# Mutating a nanobody against a bacterial four-helix bundle protein

The target, a bacterial four-helix bundle protein or one domain of it: MNFRKLIVYQKAIELVALLLPMASEVPSGHREVRDQLRRSVLSIPLNIAEGVGKVTVGDRKKFYAIARGSAMECAACVDVLRILIGGDMGRFDGADELLDEVVRMLSTMSR

The starting nanobody: EVQLVESGGGLVQAGGSLRLSCVASGINVGDDVLAWYRQPPGNERDWVATIFLGVKLYADSVKGRFTVSRDNAKNTLYLQMNSLEPEDTATYYCWDADNEIWGQGTLVTVSS

This is the structural model for those sequences.
């Protein structure tokens, strides 16, 4: 499976591992934000893997662009999470750094 | 019938080690995002470690001392805790993100 060796995929997996526990800390009154974060963060590695599995370059770039959009959506969810749960800024700064790296890589791969 | 059951807690002296286990039943945890949390007496539940597809993340307070791992054949999540400190005293819970379930907890007490 070639996609597992991609740095962008590995960083997307780190995002999932970082953000899903944080999403579980969202108060029950804000369940929609939790669910959106779960969907967007999981979509990143899945669309990267699907892109790698495509035969044509055009199809690959399409899925990398979808993954990029999911990463942008995920970043917006993290901004909202920072307000809702607060706490350790280090986890949020770590998430922001990973998301910046992932978006940058996917921008290059989707051109 | 779907549950996570932690074990391996107990009393240990500072500097010692413990290995916690979390066995899943009624589900296959496969490639799920699995995590350990801990709740010190009288305090909030704190994140400790997460494992997903070979990626392992740790809270700063436990880095270098704790190791998370999984054995999918045994449907089991582990936490190896070394160089234990009194501040590590807590009830430890395992958590499965995909199924959104918590274990019942196992108490770890570290004496000075």
């Amino acid at each position: 499976m070639n996609f597992r060796k991609l740095i962008v995929y590995q960083k997307a997996i780190e995002l999932v591992a970082l953000l899903l526990p944080m999403a579980s800390e969202v108060p029950s009154g804000h369940r929609e934000v939790r669910d959106q974060l779960r969907r967007s963060v999981l979509s990143i590695p899945l669309n990267i893997a699907e892109g790698v599995g495509k035969v044509t370059v055009g199809d690959r770039k399409k899925f990398y662009a979808i993954a990029r959009g999911s990463a942008m959506e995920c970043a917006a969810c993290v901004d909202v999470l920072r307000i809702l749960i607060g706490g350790d800024m280090g986890r949020f700064d770590g998430a922001d750094e990973l998301l910046d790296e992932v978006v940058r890589m996917l921008s290059t791969m989707s051109r | 019938e779907v549950q996570l059951v932690e074990s391996g807690g107990g009393l240990v002296q500072a500097g010692g080690s413990l290995r916690l286990s979390c066995v899943a039943s009624g589900i296959n945890v496969g490639d799920d995002v699995l995590a350990w949390y801990r709740q010190p007496p009288g305090n909030e539940r704190d994140w400790v470690a997460t494992i997903f597809l070979g990626v392992k993340l740790y809270a700063d307070s436990v880095k270098g001392r704790f190791t998370v791992s999984r054995d999918n054949a045994k449907n089991t999540l582990y936490l190896q805790m070394n160089s234990l400190e009194p501040e590590d005293t807590a009830t430890y819970y395992c958590w499965d993100a995909d199924n959104e379930i918590w274990g019942q907890g196992t108490l770890v007490t570290v004496s000075s």

The site lies mainly on the target's helices. It includes nonpolar Ile13, Val16, Ala17, Leu18, Leu20, Pro21 and Leu42, polar Ser24, and charged Glu14, Glu25, Arg34 and Arg38. Residues are numbered sequentially along each chain, not by an antibody scheme.

All structures and effects on binding here are computed, not measured. Each candidate is made from the current lead and compared with it. The first lead is the starting nanobody, which the model cannot place on the target with confidence.

1. Mutating valine 55 to asparagine in CDR2 and alanine 97 to arginine in CDR3 makes the nanobody less likely to bind, by the model. Neither version has a reliable pose, so contacts cannot explain the difference. The starting sequence remains the lead.

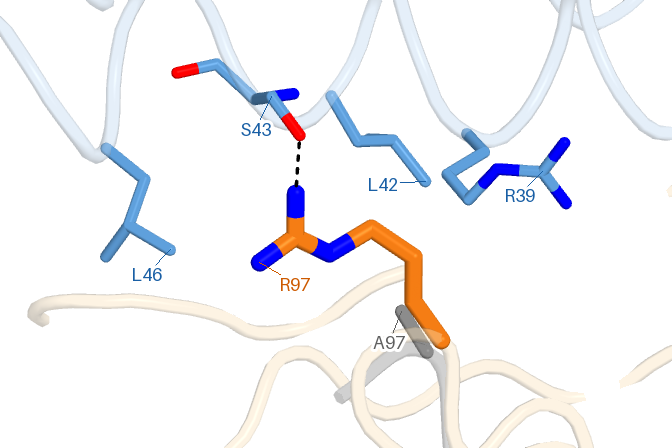
Alanine 97 to arginine near target Arg39, Leu42, Ser43 and Leu46, with the old binder laid onto the new pose; the old side chain is gray, the new one orange and target residues blue. Each close-up shows one of several predicted models, with close polar atoms joined by dashes; a bond that most other predictions lack is treated as absent in the text.

2. With aspartate 98 to leucine in CDR3, predicted binding becomes far more likely. A credible pose emerges, in which the backbone of Leu98 hydrogen-bonds to the target's Arg38. That bond needs no particular side chain, so the gain may come from having a nonpolar group near the target's Leu20 and Leu42. This candidate becomes the lead.

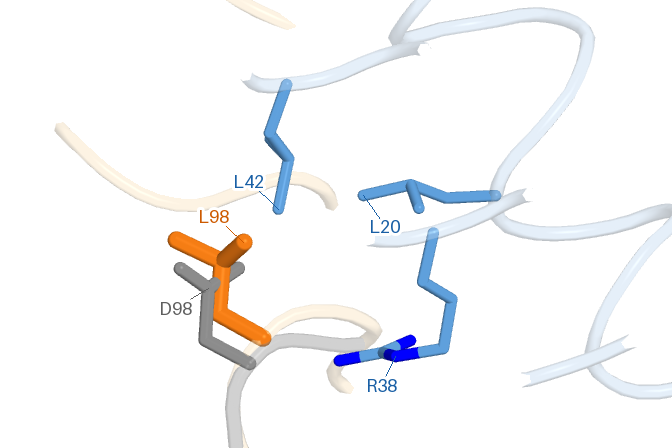
Aspartate 98 to leucine, with target Leu20, Arg38 and Leu42.

3. Leucine 57 to valine in CDR2, with glutamate 100 to leucine in CDR3, leaves the nanobody far less likely to bind in the model. In the lead, Leu57 rests against the target's Ala17 and Leu18, and Glu100 forms salt bridges with its Arg34 and Arg38. The candidate has no dependable pose, and either the shorter side chain or the lost charge could be responsible. Both are dropped.

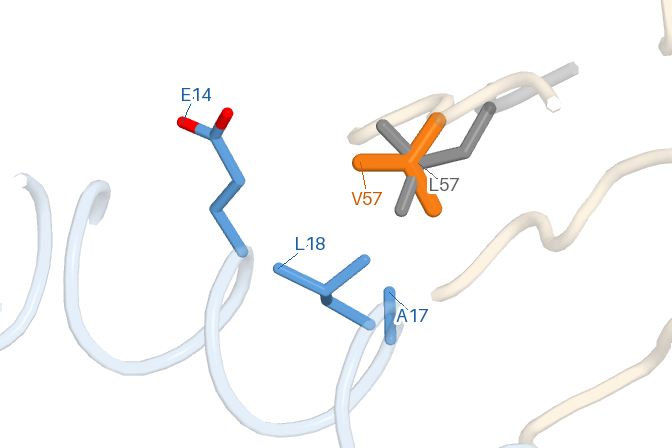
Leucine 57 to valine, with target Glu14, Ala17 and Leu18.

4. Valine 33 to tyrosine in CDR1 and leucine 57 to isoleucine together make binding far less likely, by the model. Val33 had touched the target's Leu20, but now the pose is uncertain. A large ring may crowd that spot, or isoleucine's different branching may fit poorly by the target's Ala17 and Leu18. The lead is unchanged.

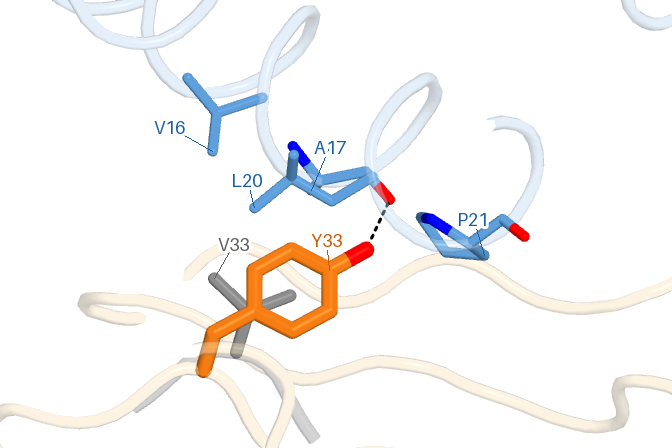
Valine 33 to tyrosine, with target Val16, Ala17, Leu20 and Pro21.

5. The candidate with valine 29 to isoleucine in CDR1 and phenylalanine 52 to tyrosine in CDR2 is predicted to be more likely to bind. Position 29 has no lasting contact before or after, and Tyr52 covers the target's Ile13, Val16 and Ala17 just as phenylalanine did. The contacts do not explain the gain. Both mutations go forward in the new lead.

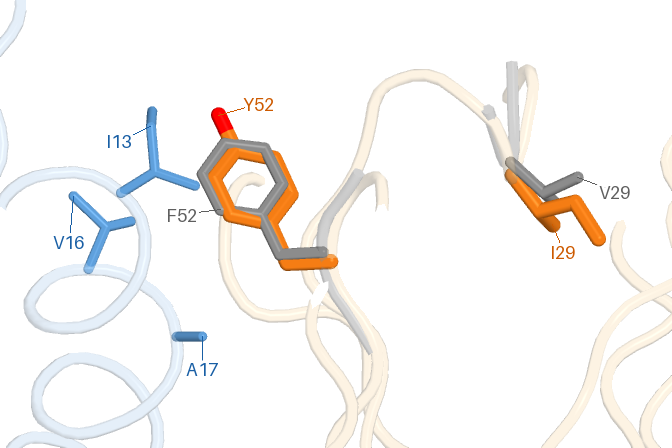
Phenylalanine 52 to tyrosine and valine 29 to isoleucine, with target Ile13, Val16 and Ala17.

6. Combining threonine 50 to alanine in CDR2 with tyrosine 52 to aspartate gives a candidate far less likely to bind, by the model. Thr50 had nestled against the target's Ala17 and Pro21, next to the patch under Tyr52. Both side chains shrink, and one brings a charge to a nonpolar surface, which may explain why no clear pose remains. Neither is kept.

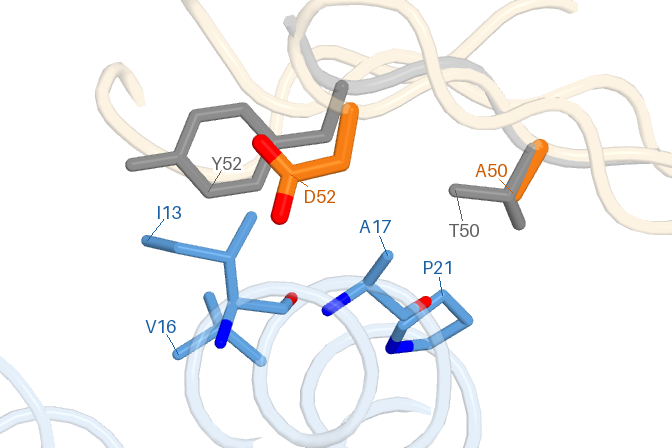
Tyrosine 52 to aspartate and threonine 50 to alanine, laid onto the lead's pose, with target Ile13, Val16, Ala17 and Pro21.

7. For tyrosine 52 to histidine with glutamate 100 to threonine, the model finds binding far less likely. It can no longer settle on a pose. Histidine offers the target's Ile13, Val16 and Ala17 a smaller, more polar ring, while threonine cannot form salt bridges with its arginines. Either could matter, and the lead stands.

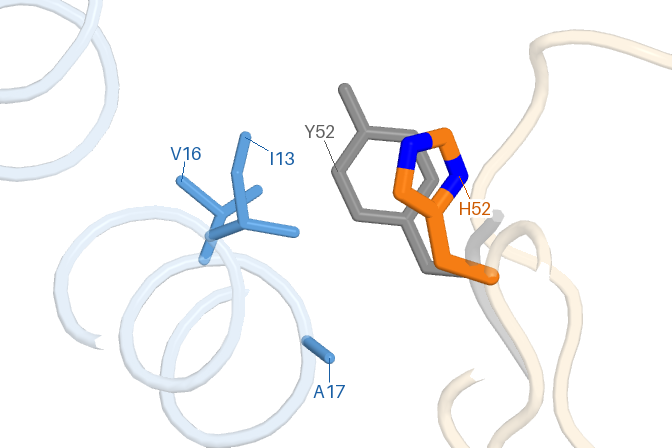
Tyrosine 52 to histidine, laid onto the lead's pose, with target Ile13, Val16 and Ala17.

8. When valine 33 to isoleucine accompanies threonine 50 to leucine, the nanobody is far less likely to bind, by the model. The original small side chains meet the target at Leu20 and at Ala17 and Pro21, respectively. With both enlarged, the pose becomes unreliable, perhaps for lack of room. The pair is discarded.

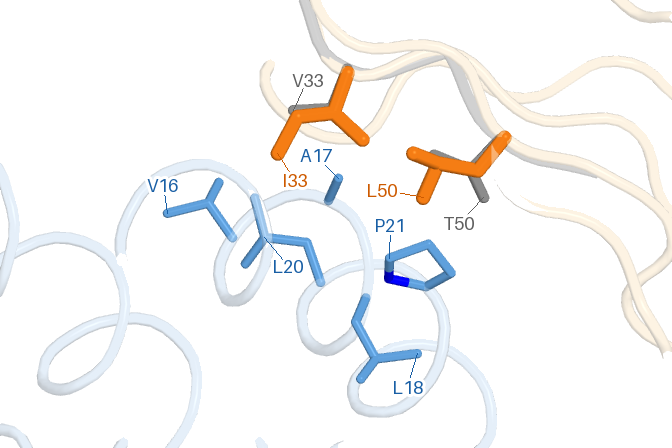
Threonine 50 to leucine and valine 33 to isoleucine, laid onto the lead's pose, with target Val16, Ala17, Leu18, Leu20 and Pro21.

9. Glutamate 100 to aspartate, on its own, makes predicted binding far less likely. Asp100 keeps the salt bridge to the target's Arg34 but loses both the salt bridge and the packing with Arg38. The charge is the same, so glutamate's extra methylene appears to supply necessary reach. Glu100 stays.

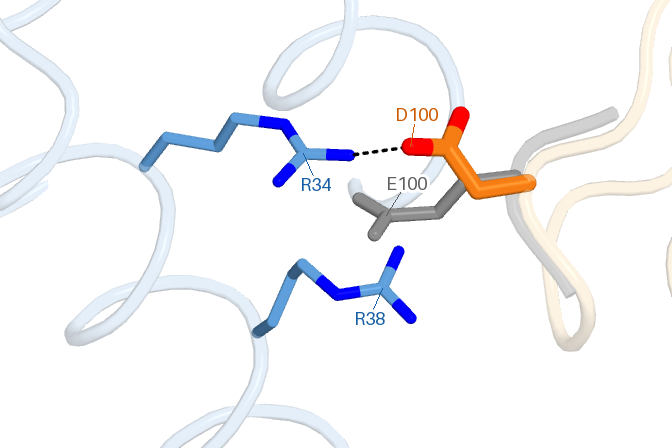
Glutamate 100 to aspartate, with target Arg34 and Arg38.

10. With leucine 57 to phenylalanine and leucine 98 to tyrosine, the model rates the candidate far less likely to bind. In the lead, Leu57 lies against the target's Ala17 and Leu18, while Leu98 only grazes its Leu20 and Arg38. The rings yield no trustworthy pose, possibly because one or both are too bulky. Both leucines are retained.

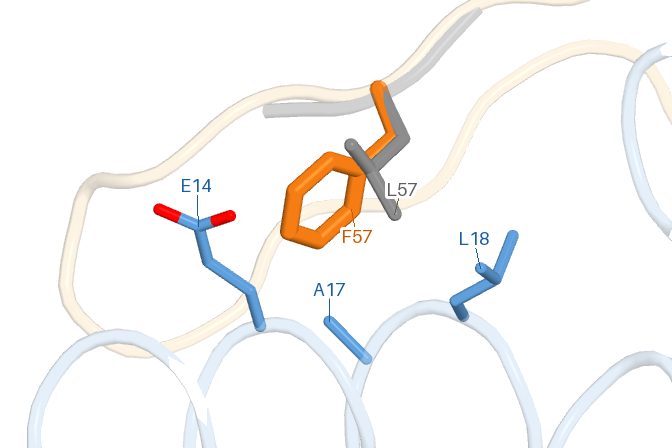
Leucine 57 to phenylalanine, laid onto the lead's pose, with target Glu14, Ala17 and Leu18.

11. Tryptophan 95 to arginine in CDR3 makes the nanobody more likely to bind, by the model. Trp95 pressed against the target's Leu20, Pro21 and Ser24, whereas Arg95 hydrogen-bonds to Ser24. The nanobody's Tyr37 loses its own hydrogen bond to that serine, but its Val33, Ala35 and Ala97 all gain contact with the target's Pro21. Removing the broad indole ring seems to let these neighbors close in. This is the new lead.

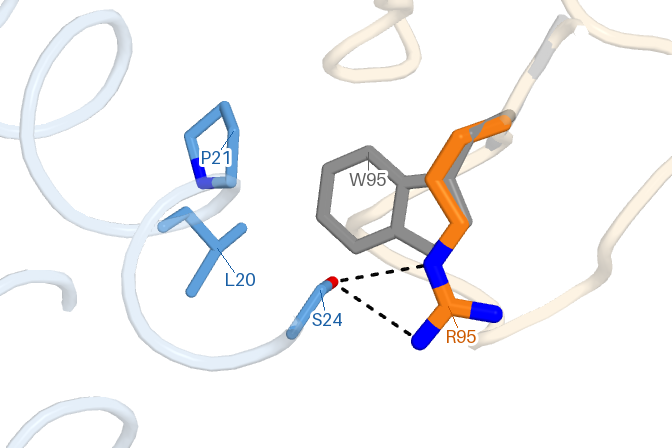
Tryptophan 95 to arginine, with target Leu20, Pro21 and Ser24.

12. Leucine 53 to isoleucine in CDR2, with arginine 95 to tyrosine, gives a candidate more likely to bind in the model. Ile53 touches the target's Ile13, as leucine did. Tyr95 packs against the target's Ser24 in place of the hydrogen bond, and the nanobody's Tyr37 gains contact with the target's Pro21. A closer fit may be the reason, though neither mutation can be credited alone. Both enter the lead.

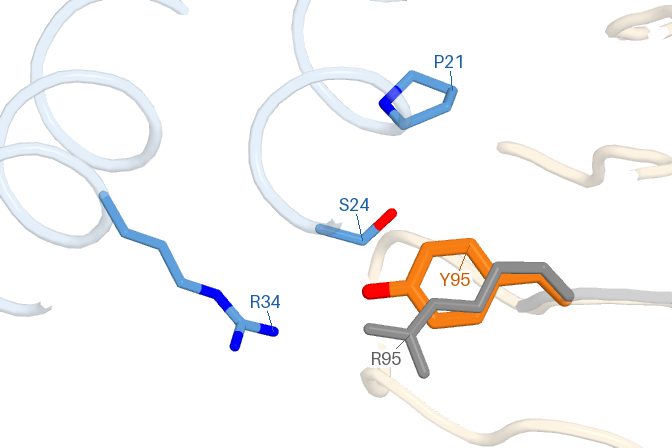
Arginine 95 to tyrosine, with target Pro21, Ser24 and Arg34.

13. After leucine 57 to arginine, predicted binding is less likely. Arg57 gains a salt bridge with the target's Glu14 and still touches Leu18, but leaves Ala17. The new charge pair apparently does not repay the loss of leucine's nonpolar fit, so Leu57 stays.

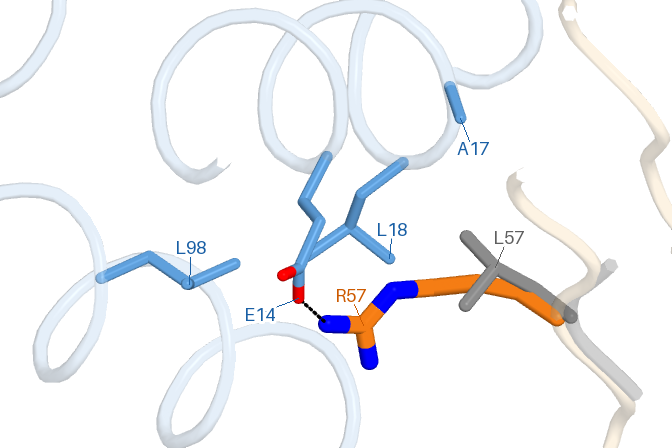
Leucine 57 to arginine, with target Glu14, Ala17, Leu18 and Leu98.

14. Changing threonine 50 to glycine leaves the nanobody less likely to bind, by the model. With no side chain, the position loses its hold on the target's Ala17 and Pro21. The nanobody's Tyr95 picks up contact with that proline, but this does not seem to make up for the gap. The lead keeps threonine.

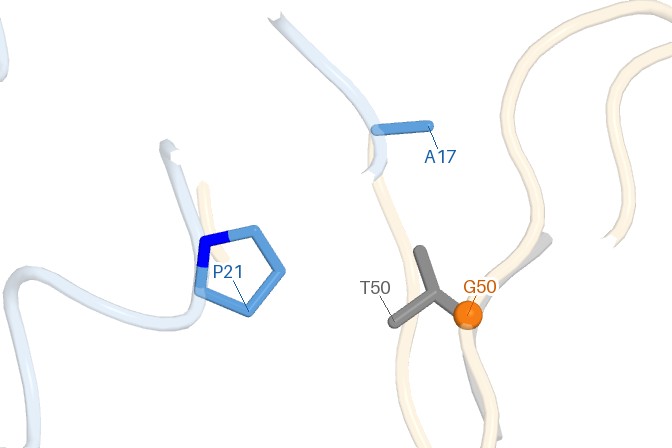
Threonine 50 to glycine, with target Ala17 and Pro21.

15. The model judges tyrosine 52 to methionine far less likely to bind. No convincing pose survives. Methionine is nonpolar but narrow and flexible, which suggests that the target's Ile13, Val16 and Ala17 favor the broad face of a ring. Tyr52 remains.

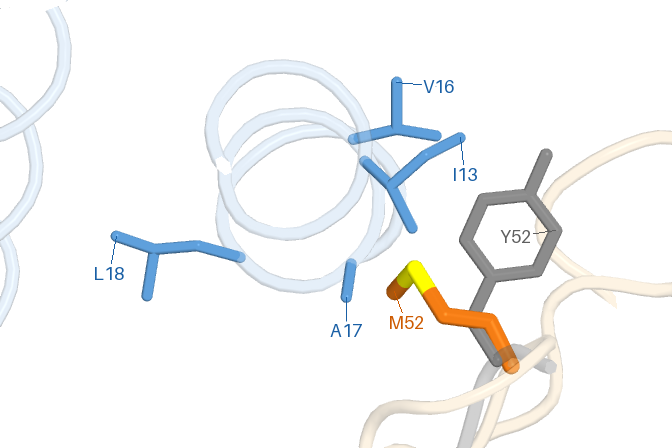
Tyrosine 52 to methionine, laid onto the lead's pose, with target Ile13, Val16, Ala17 and Leu18.

16. Tyrosine 52 to phenylalanine and leucine 98 to aspartate together produce a candidate less likely to bind, by the model. Phe52 covers the same patch as tyrosine, though the nanobody's Ile53 loses touch with the target's Ile13. Asp98 keeps the backbone hydrogen bond to the target's Arg38 but lacks the packing against Leu20 and Leu42 that leucine now provides. This fits the explanation for candidate 2, although either reversion may contribute. Neither is adopted.

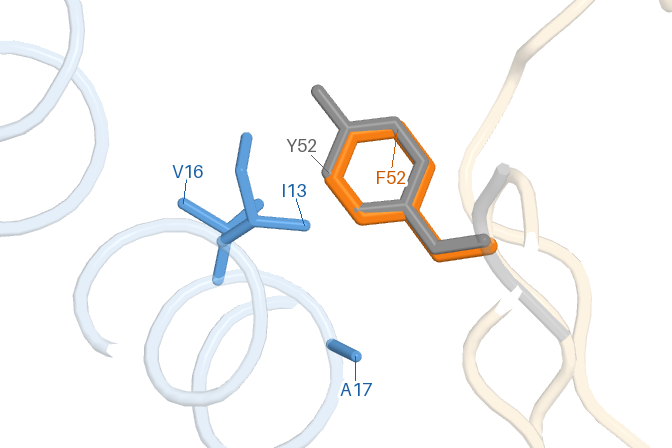
Tyrosine 52 to phenylalanine, with target Ile13, Val16 and Ala17.

17. Threonine 50 to leucine, this time alone, makes binding far less likely in the model. The pose is again uncertain, as in candidate 8. Together with the glycine result, this suggests that the space by the target's Ala17 and Pro21 needs filling but holds only a small side chain. The lead is unchanged.

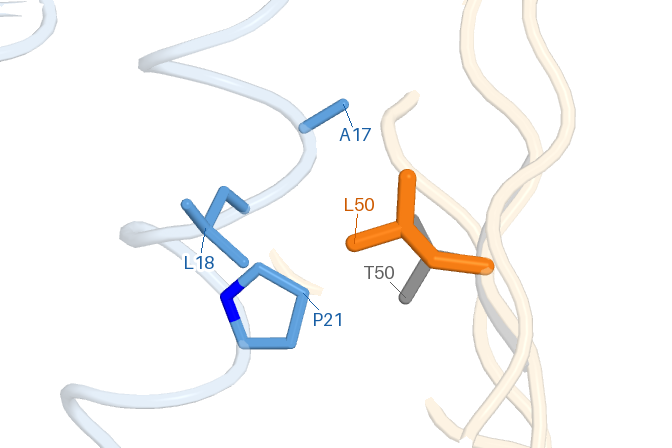
Threonine 50 to leucine, laid onto the lead's pose, with target Ala17, Leu18 and Pro21.

18. With tyrosine 95 to tryptophan, the nanobody is far less likely to bind, by the model. Trp95 touches the target's Leu20 and Pro21 as well as Ser24, but the nanobody's Ala35, Tyr37 and Ala97 all lose contact with that proline. Mirroring candidate 11, the large ring seems to gain contacts at its neighbors' expense. Tyr95 is kept.

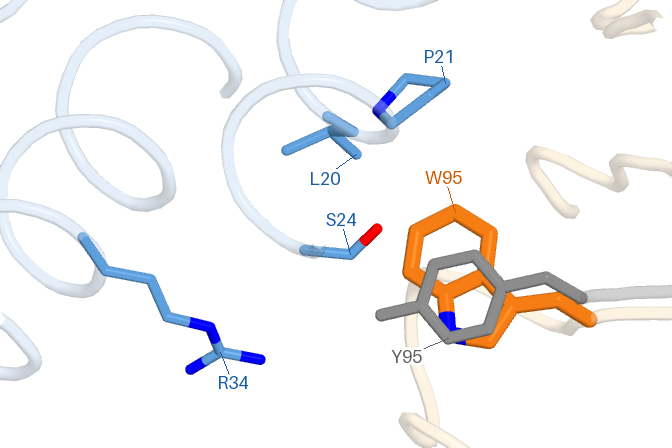
Tyrosine 95 to tryptophan, with target Leu20, Pro21, Ser24 and Arg34.

The best design overall is candidate 12: EVQLVESGGGLVQAGGSLRLSCVASGINIGDDVLAWYRQPPGNERDWVATIYIGVKLYADSVKGRFTVSRDNAKNTLYLQMNSLEPEDTATYYCYDALNEIWGQGTLVTVSS

It carries valine 29 to isoleucine, phenylalanine 52 to tyrosine, leucine 53 to isoleucine, tryptophan 95 to tyrosine and aspartate 98 to leucine. The model places it confidently and finds it far more likely to bind than the starting nanobody.

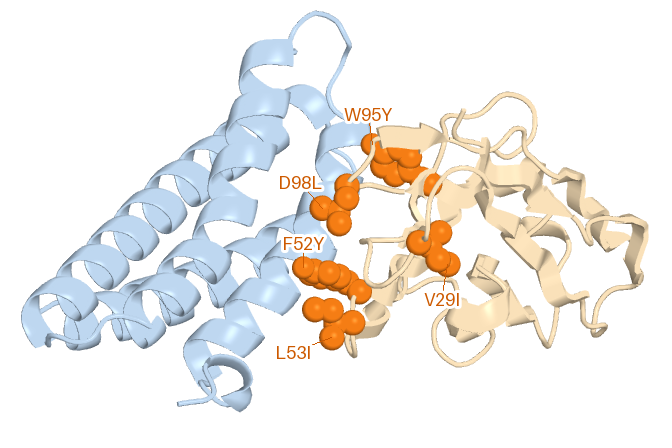
The final complex, with the target pale blue, the nanobody pale orange and the side chains that differ from the start as orange spheres.

Against this target, the predictions favor a close, mostly nonpolar fit along the helix running from Ile13 to Glu25. In CDR2, that means a ring at 52, tyrosine in the best design, over the target's Ile13, Val16 and Ala17, leucine at 57 against its Ala17 and Leu18, and a small threonine at 50. The nanobody's Ile53 and Val55 extend this surface.

The target's Pro21 is best surrounded by the nanobody's Val33, Ala35, Tyr37, Thr50 and Ala97, with Tyr37 also hydrogen-bonding to the target's Ser24 and Glu25. Tyrosine at 95 leaves room for this. CDR3 is best served by leucine at 98 against the target's Leu20 and Leu42, backbone hydrogen bonds from 97 and 98 to its Arg38, and a glutamate at 100 long enough to reach both Arg34 and Arg38.

The predictions argue against tryptophan at 95, leucine or glycine at 50, methionine at 52, aspartate at 98 or 100, and trading nonpolar packing for a salt bridge at 57.